The target was bacterial excinuclease ABC subunit A, possibly a single domain of it.

Target sequence: MTLLTYVVTIPMIESFKCADTEALHEGKRIARFVNIERVALRKLRQLEIAVRLEDLRIPPQNRLELLKGRRRGQYSIRINDQWRLCFVWKDGAAFDIEIVDYHS

Starting minibinder sequence: MTMTPEEVAEKLNLNDEEYEYLKDSMETEGIEIENEEDLIKFVRIFALDLFLYLMLKKFGREALKGKTFTVTVALKN

Folding the sequences together gives this model.
């Protein structure tokens, strides 16, 4: 039997770019997110427990990506084929967090 | 050889609720665990996510803010 030990401090995510994303994180039901609520909340928790940006490459389906163009300087992780969680990574934490529709 | 959710759950000695969470997590995230290194990386993310999920569900975010926890996972060999 192998014992694995982790120390975690429960942070508050410090900023959201989107009021609906902040409300979802606070536990409110958001109409436009109803079909992704479970997975979106899981991804938000992944942002909270990450201590290094590279932590977000796991699971690989996150498809951690540095964005270009008007989102230059932001990263994203995948919620599903349509939705992404976008954020700025600095000082060991995620900021300006927003659930974004990449559906076309 | 990719581990099934049942094999992962056995290594972690999960109860029924935790097992259902594991199955959902592996399915939605497309988790493929092919070796011990993959398993260890996945276990960290899964265990902390499950811990937060259950603690937030039981106590709410305000009660947990700023608190530090030690999470220990027993992994059967």
């Amino acid at each position: 039997m192998t014992l694995l030990t982790y120390v975690v401090t429960i942070p508050m995510i410090e900023s959201f770019k989107c009021a609906d994303t902040e409300a979802l994180h606070e536990g409110k039901r958001i109409a436009r997110f109803v079909n992704i609520e479970r997975v979106a909340l899981r991804k938000l928790r992944q942002l909270e427990i990450a201590v290094r940006l590279e932590d977000l490459r796991i699971p690989p389906q996150n498809r951690l990506e540095l964005l270009k163009g008007r989102r230059r300087g932001q990263y994203s992780i995948r919620i599903n084929d349509q939705w992404r969680l976008c954020f700025v990574w600095k000082d060991g934490a995620a900021f300006d967090i927003e659930i974004v529709d990449y559906h076309s | 050889m990719t581990m099934t959710p049942e094999e992962v759950a056995e290594k972690l000695n999960l109860n029924d609720e935790e097992y259902e969470y594991l199955k959902d997590s592996m399915e939605t995230e497309g988790i493929e665990i092919e070796n011990e290194e993959d398993l260890i990386k996945f276990v960290r993310i899964f265990a902390l996510d499950l811990f937060l999920y259950l603690m937030l569900k039981k106590f709410g975010r305000e009660a947990l803010k700023g608190k530090t926890f030690t999470v220990t996972v027993a992994l059967k060999n």

All structures and outcomes described here were predicted by computation, and binding was never measured.

The first candidate carried Glu29→Asp in the binder's second helix and ranked about the same as the starting design. The shorter acid still formed a salt bridge with target Lys43 and lay against target Pro59, suggesting that either length could deliver the charge. The starting design remained the baseline.

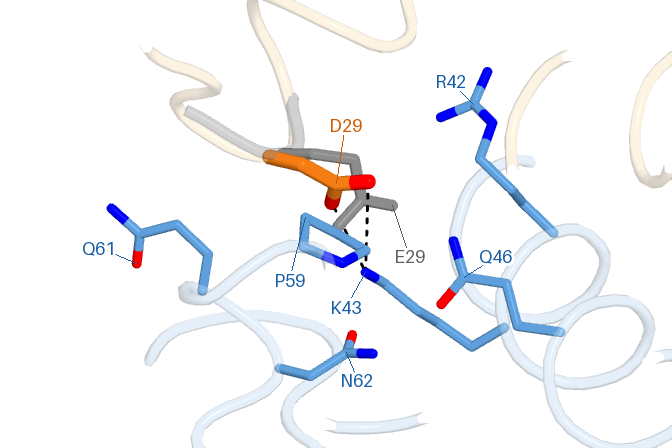
Binder Glu29→Asp, with the old side chain in gray, the new one in orange, and target residues including Lys43 and Pro59 in blue. Each close-up shows one of several predicted models, with close polar atoms joined by dashes; the description keeps to bonds found in a majority of the models.

Ala74→Arg, in the binder's strand, left predicted affinity essentially unchanged and was not kept. Alanine had touched target Met1, whereas arginine rested against target Leu3. Elsewhere, the salt bridge between binder Arg44 and target Asp55 disappeared. The long, charged side chain was accommodated, but with no net benefit.

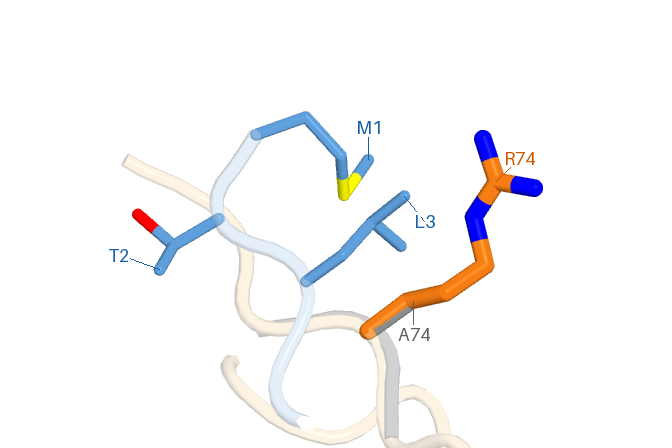
Binder Ala74→Arg beside target Met1, Thr2 and Leu3.

With Arg44→Phe in the binder's third helix, the candidate ranked worse. Arginine had leaned on target Tyr6, hydrogen-bonded to the backbone of target Ile49 and paired with target Asp55. Phenylalanine touched Tyr6 and Asp55 but could make neither polar interaction. A nonpolar ring was probably a poor neighbor for the acid, and a new contact between binder Val43 and target Leu4 did not make up the difference.

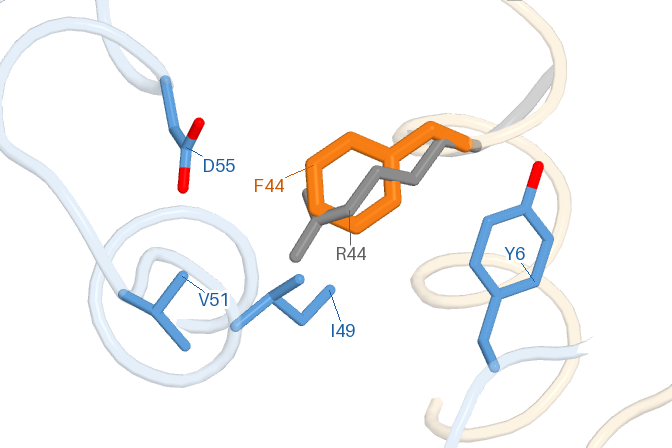
Binder Arg44→Phe among target Tyr6, Ile49, Val51 and Asp55.

Arg44→Ile, at the same position, also decreased predicted affinity. Isoleucine made nonpolar contacts with target Leu4 and Tyr6 while giving up the links to target Ile49 and Asp55. Since aromatic and aliphatic replacements had both fallen short, hydrophobic contact alone seemed insufficient here. Arg44 stayed.

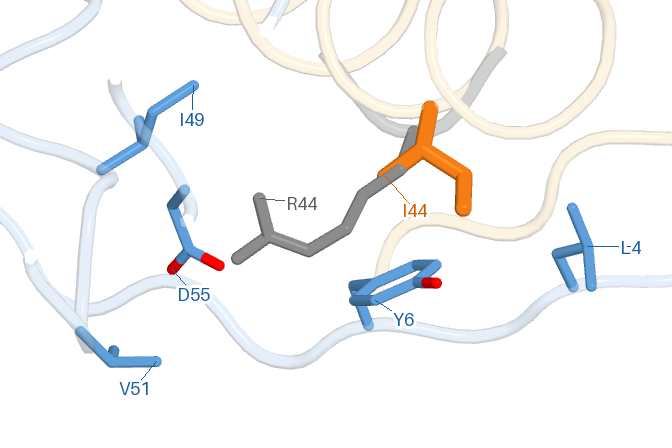
Binder Arg44→Ile with target Leu4, Tyr6, Ile49 and Asp55.

Lys65→Ala, in the loop before the binder's strand, made no appreciable difference to the ranking and was set aside. Alanine touched target Met12 as lysine had, so the long side chain and its charge appeared dispensable.

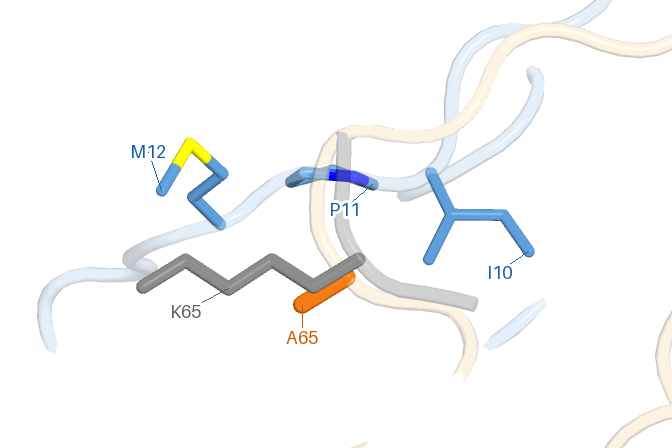
Binder Lys65→Ala near target Ile10, Pro11 and Met12.

Ser25→Phe, in the binder's second helix, increased predicted affinity. Serine had scarcely reached target Arg42, while phenylalanine settled against it. An aromatic ring can cover an arginine's aliphatic stem and interact favorably with its flat, charged tip, which may explain the gain. Elsewhere, binder Ile45 picked up a contact with target Pro59, and binder Asp49 lost its salt bridge to target Arg42. This candidate became the baseline.

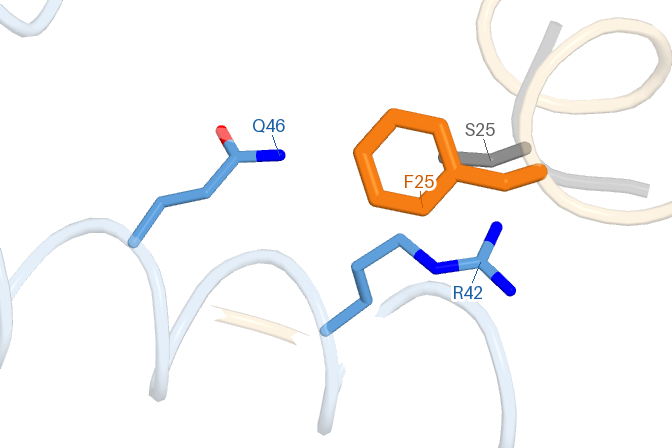
Binder Ser25→Phe beside target Arg42 and Gln46.

Glu29→Asp was tried again, now alongside Phe25, and ranked level with the baseline. In this background, glutamate formed salt bridges with target Arg42 and Lys43 and lay against target Arg42 and Pro59. Aspartate preserved the bridges and the proline contact, though not the close packing with Arg42. The hydrogen bond from binder Thr28 to target Arg42 also went, as did the contact of binder Ile45 with target Pro59. Keeping the charge pairing was apparently enough. The baseline retained Glu29.

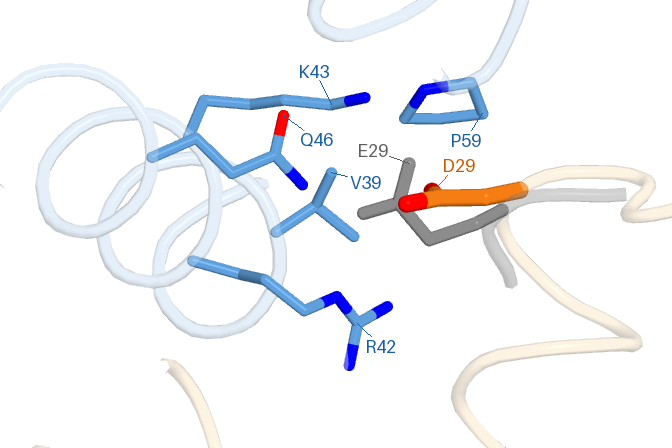
Binder Glu29→Asp with target Val39, Arg42, Lys43 and Pro59.

Predicted affinity held steady with Leu48→Ile in the binder's third helix, and the baseline stayed as it was. Either isomer fitted the hydrophobic patch of target Tyr6, Val8 and Ile49. Binder Thr28 and Leu52 gained contacts with target Val39 and Val8, respectively, while binder Thr72 parted from target Leu3. Binder Arg44 also lost its polar links to target Ile49 and Asp55, which suggested that those particular bonds did not fully explain the earlier preference for arginine.

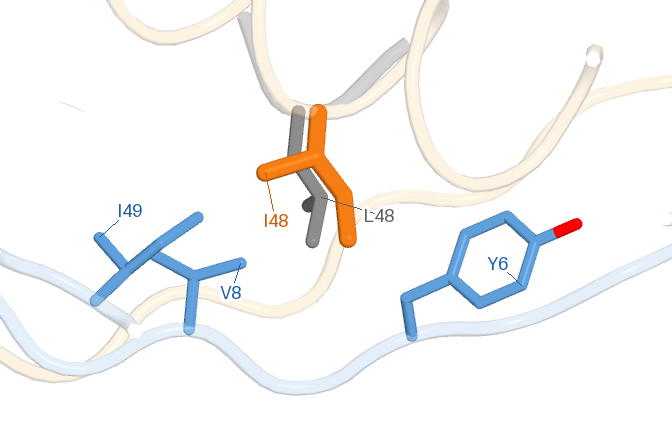
Binder Leu48→Ile against target Tyr6, Val8 and Ile49.

A candidate combining Arg44→Lys, Lys65→Leu and Thr70→Ile ranked about the same and was not carried forward. Lys44 stayed against target Tyr6 without arginine's bonds to target Ile49 and Asp55. Leu65 preserved the loop's contact with target Met12, and Ile70 in the strand, like threonine before it, only grazed target Thr5, Tyr6 and Val7. New contacts joined binder Thr28 to target Val39 and binder Leu56 to target Arg45. A long, positive side chain may have sufficed at position 44, although the accompanying changes could have masked a cost.

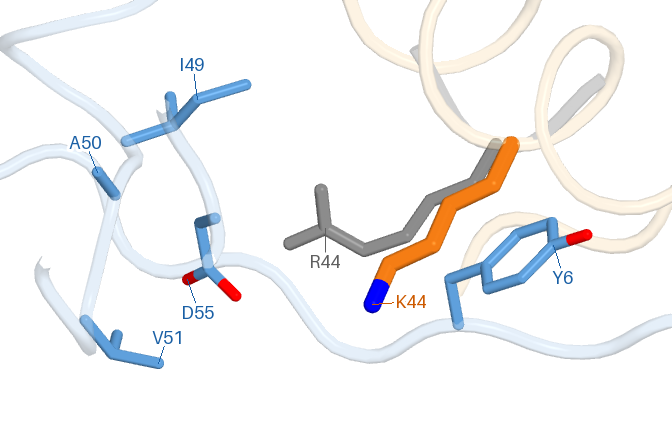
Binder Arg44→Lys near target Tyr6, Ile49 and Asp55.

Ile45→Val, Leu48→Ile and Tyr53→Val were made together in the binder's third helix, and the candidate ranked better. Each position kept its target partners: Ile58 and Pro59 for Val45, the Tyr6, Val8 and Ile49 patch for Ile48, and Arg45 for Val53. The backbone of binder Gly30 gained a hydrogen bond to target Gln61, while binder Glu29 lost contact with target Pro59 and binder Arg44 lost its bonds to target Ile49 and Asp55. The compact, branched side chains may have let the helix seat differently, but no single change could be credited. All three entered the baseline.

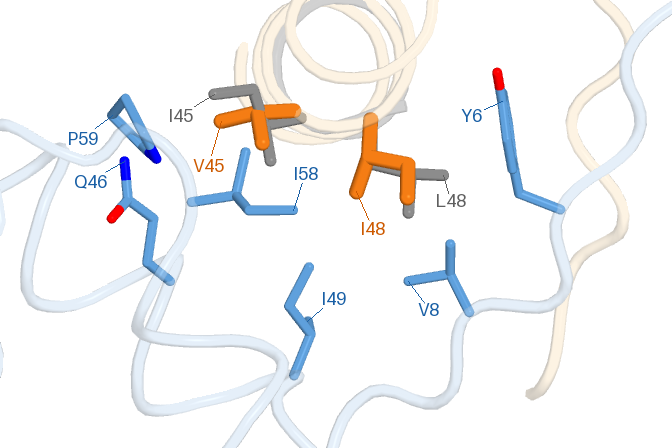
Binder Leu48→Ile and Ile45→Val with target Tyr6, Val8, Ile49, Ile58 and Pro59.

Phe25→Ala sharply decreased predicted affinity. Where the ring had covered target Arg42, the methyl group hardly reached it. Binder Tyr21 also lost its hydrogen bond to target Arg45, and binder Lys41 and Leu52 separated from target Ile58 and Ile49, respectively. Contacts of binder Ile40 with target Leu4 and binder Thr72 with target Leu3 did not compensate, nor did the return of the salt bridge from binder Arg44 to target Asp55. Both serine and alanine had now trailed phenylalanine, implying that a large side chain against Arg42 supported the wider interface. Phe25 was retained.

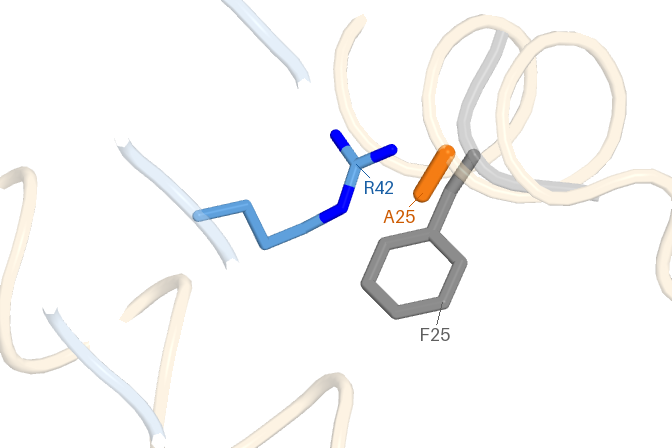
Binder Phe25→Ala beside target Arg42.

The candidate with Glu29→Leu ranked far worse and was dropped. Leucine touched target Lys43 but could not replace glutamate's salt bridges to target Arg42 and Lys43. Contacts of binder Val45 with target Pro59 and binder Leu52 with target Ile49 also vanished, although binder Thr72 reached target Leu3. Given that aspartate had been tolerated twice, negative charge seemed to be what this basic patch required.

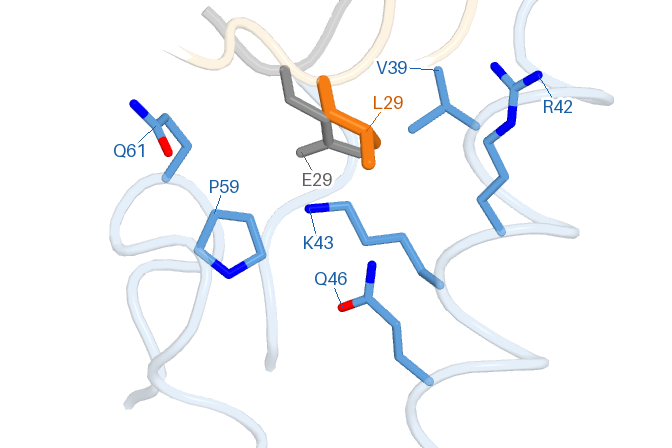
Binder Glu29→Leu with target Arg42, Lys43, Pro59 and Gln61.

Val53→Tyr restored the starting residue and had little effect on predicted affinity, so Val53 stayed. Either side chain rested against target Arg45. Binder Glu29 and Leu56 gained contacts with target Pro59 and Arg45, respectively, and the bond from binder Gly30 to target Gln61 was lost. Neither Val53 nor that bond therefore appeared essential to the earlier three-change gain. As Leu48→Ile alone had also been neutral, Ile45→Val or a joint effect was the likelier source, though Ile45→Val was never tested by itself.

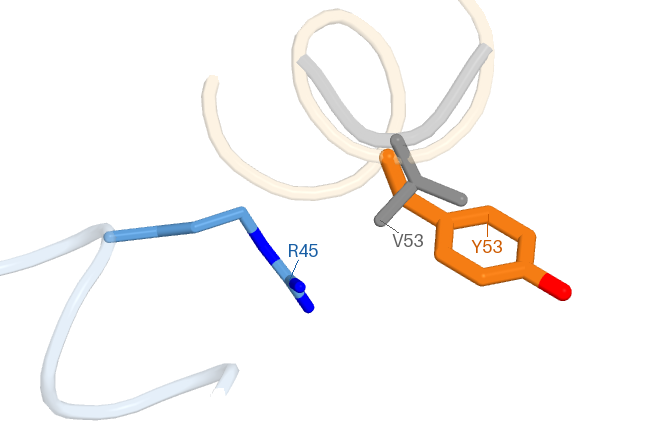
Binder Val53→Tyr next to target Arg45.

Predicted affinity decreased with Val45→Ala in the binder's third helix, and the change was discarded. Valine had nestled against target Ile58 and Pro59, which alanine only brushed. Isoleucine had also reached these residues, so the site appeared to need more nonpolar bulk than a methyl group could supply.

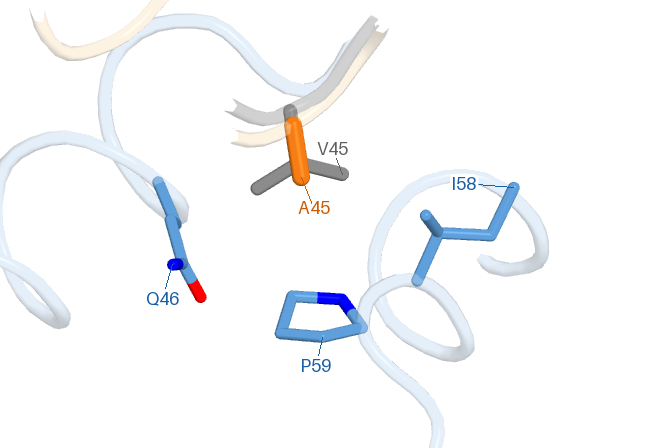
Binder Val45→Ala near target Gln46, Ile58 and Pro59.

Phe69→Trp, in the binder's strand, ranked worse than the baseline. The backbone hydrogen bond with target Val8 survived, but the side-chain contact with target Ile10 did not. The larger indole probably could not sit where the phenyl ring had, even with the strands still paired. Phe69 was kept.

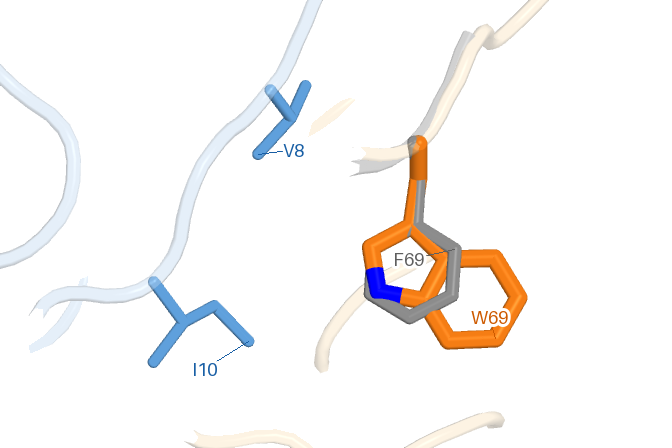
Binder Phe69→Trp with target Val8 and Ile10.

Lys67→Asp, near the start of the same strand, decreased predicted affinity and was not adopted. Both residues made the same backbone hydrogen bond with target Ile10, so the contacts did not explain the result. The charge reversal or aspartate's low tendency to form strands may have contributed.

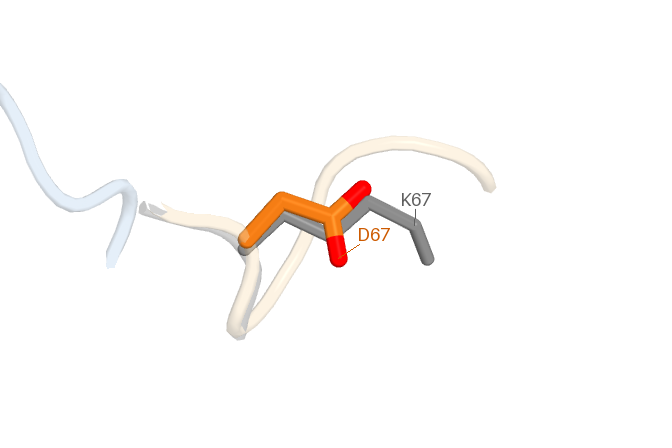
Binder Lys67→Asp, with no target residue close enough to be drawn.

The ranking hardly moved with Lys65→Met, and lysine remained in the baseline. Methionine met target Met12 just as lysine, alanine and leucine had, reinforcing the impression that this loop position was permissive.

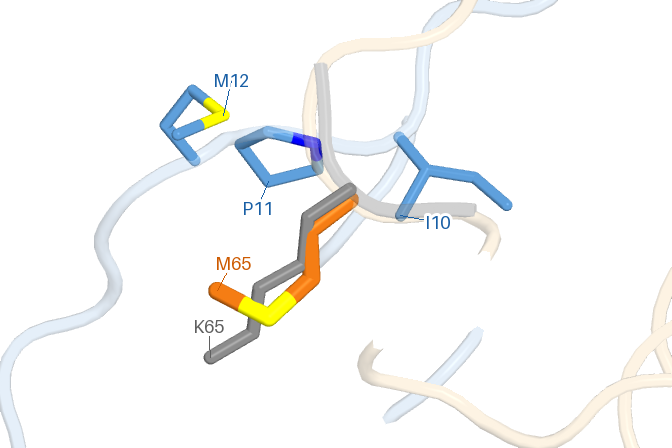
Binder Lys65→Met beside target Ile10, Pro11 and Met12.

Val71→Leu, Val73→Met and Ala74→Thr, all in the binder's strand, gave a candidate that ranked worse. Leu71 and Met73 kept their backbone hydrogen bonds to target Tyr6 and Leu4, respectively, and each added side-chain contact with Tyr6. Thr74 touched target Leu3 as well as Met1. Binder Glu29 regained target Pro59, while binder Gly30 lost its bond to target Gln61. The extra packing thus brought no net gain. Replacing strand-favoring valines or crowding Tyr6 might have been responsible, but the changes were not separated, and none was kept.

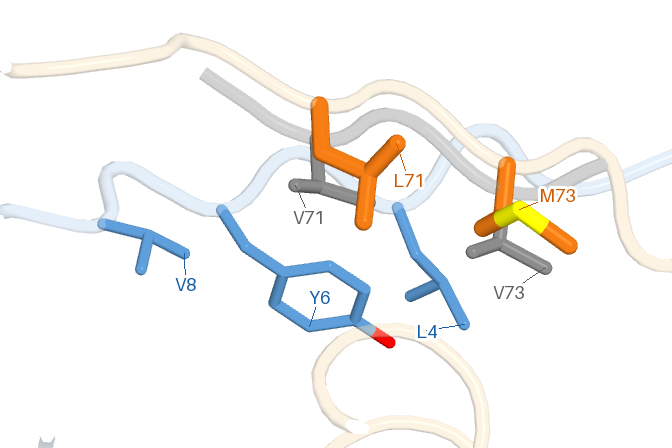
Binder Val71→Leu and Val73→Met along target Leu4, Tyr6 and Val8.

Ala74→Gly left predicted affinity about where it was, and the baseline kept alanine. Glycine gave up the packing against target Met1 and only skimmed target Met1, Thr2 and Leu3. With arginine also tolerated earlier, this side chain seemed to contribute little.

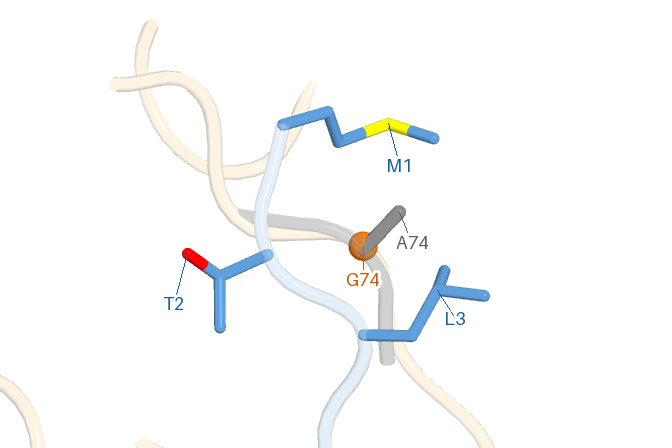
Binder Ala74→Gly near target Met1, Thr2 and Leu3.

The best design overall carried Ser25→Phe, Ile45→Val, Leu48→Ile and Tyr53→Val. It ranked far better than the starting design, and its interface was predicted with confidence.

Final sequence: MTMTPEEVAEKLNLNDEEYEYLKDFMETEGIEIENEEDLIKFVRVFAIDLFLVLMLKKFGREALKGKTFTVTVALKN

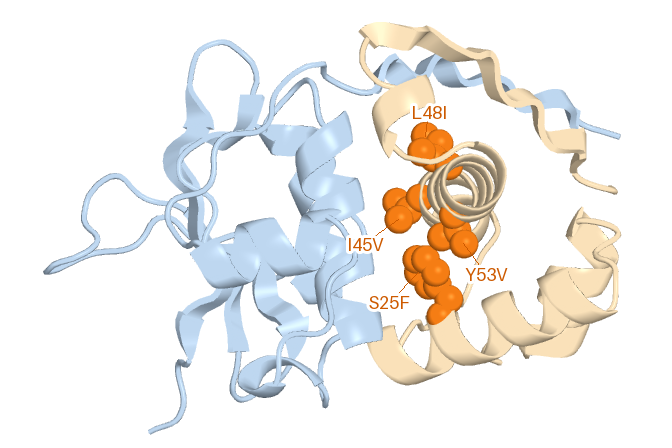
The whole final complex, with the target in pale blue, the binder in pale orange and the side chains that differ from the start as orange spheres.

Against this target, the predictions favored a binder that met the basic helix with both a ring and an acid: phenylalanine at binder position 25 against target Arg42, and glutamate or aspartate at position 29 paired with target Arg42 and Lys43. Replacing the ring with alanine or the acid with leucine caused the largest decreases in predicted affinity. Binder Asp24, Asp49 and Arg61 made further salt bridges, reaching target Arg38, Arg45 and Glu48, respectively, but were never varied.

In the binder's third helix, the predictions favored a branched hydrophobic residue at position 45, valine in the best design, large enough to reach target Ile58 and Pro59. Leucine or isoleucine served at position 48 against target Tyr6, Val8 and Ile49, and valine or tyrosine at position 53 against target Arg45. Position 44 did better with arginine than with phenylalanine or isoleucine, and lysine was a possible substitute.

The favored designs also paired the binder's strand, backbone to backbone, with target Thr2 through Ile10, and placed binder Phe69 against target Ile10. The changes to avoid there, by prediction, were tryptophan at 69, aspartate at 67, and the combination of Leu71, Met73 and Thr74. Binder positions 65 and 74 tolerated very different side chains when changed singly, with no predicted gain from any of them.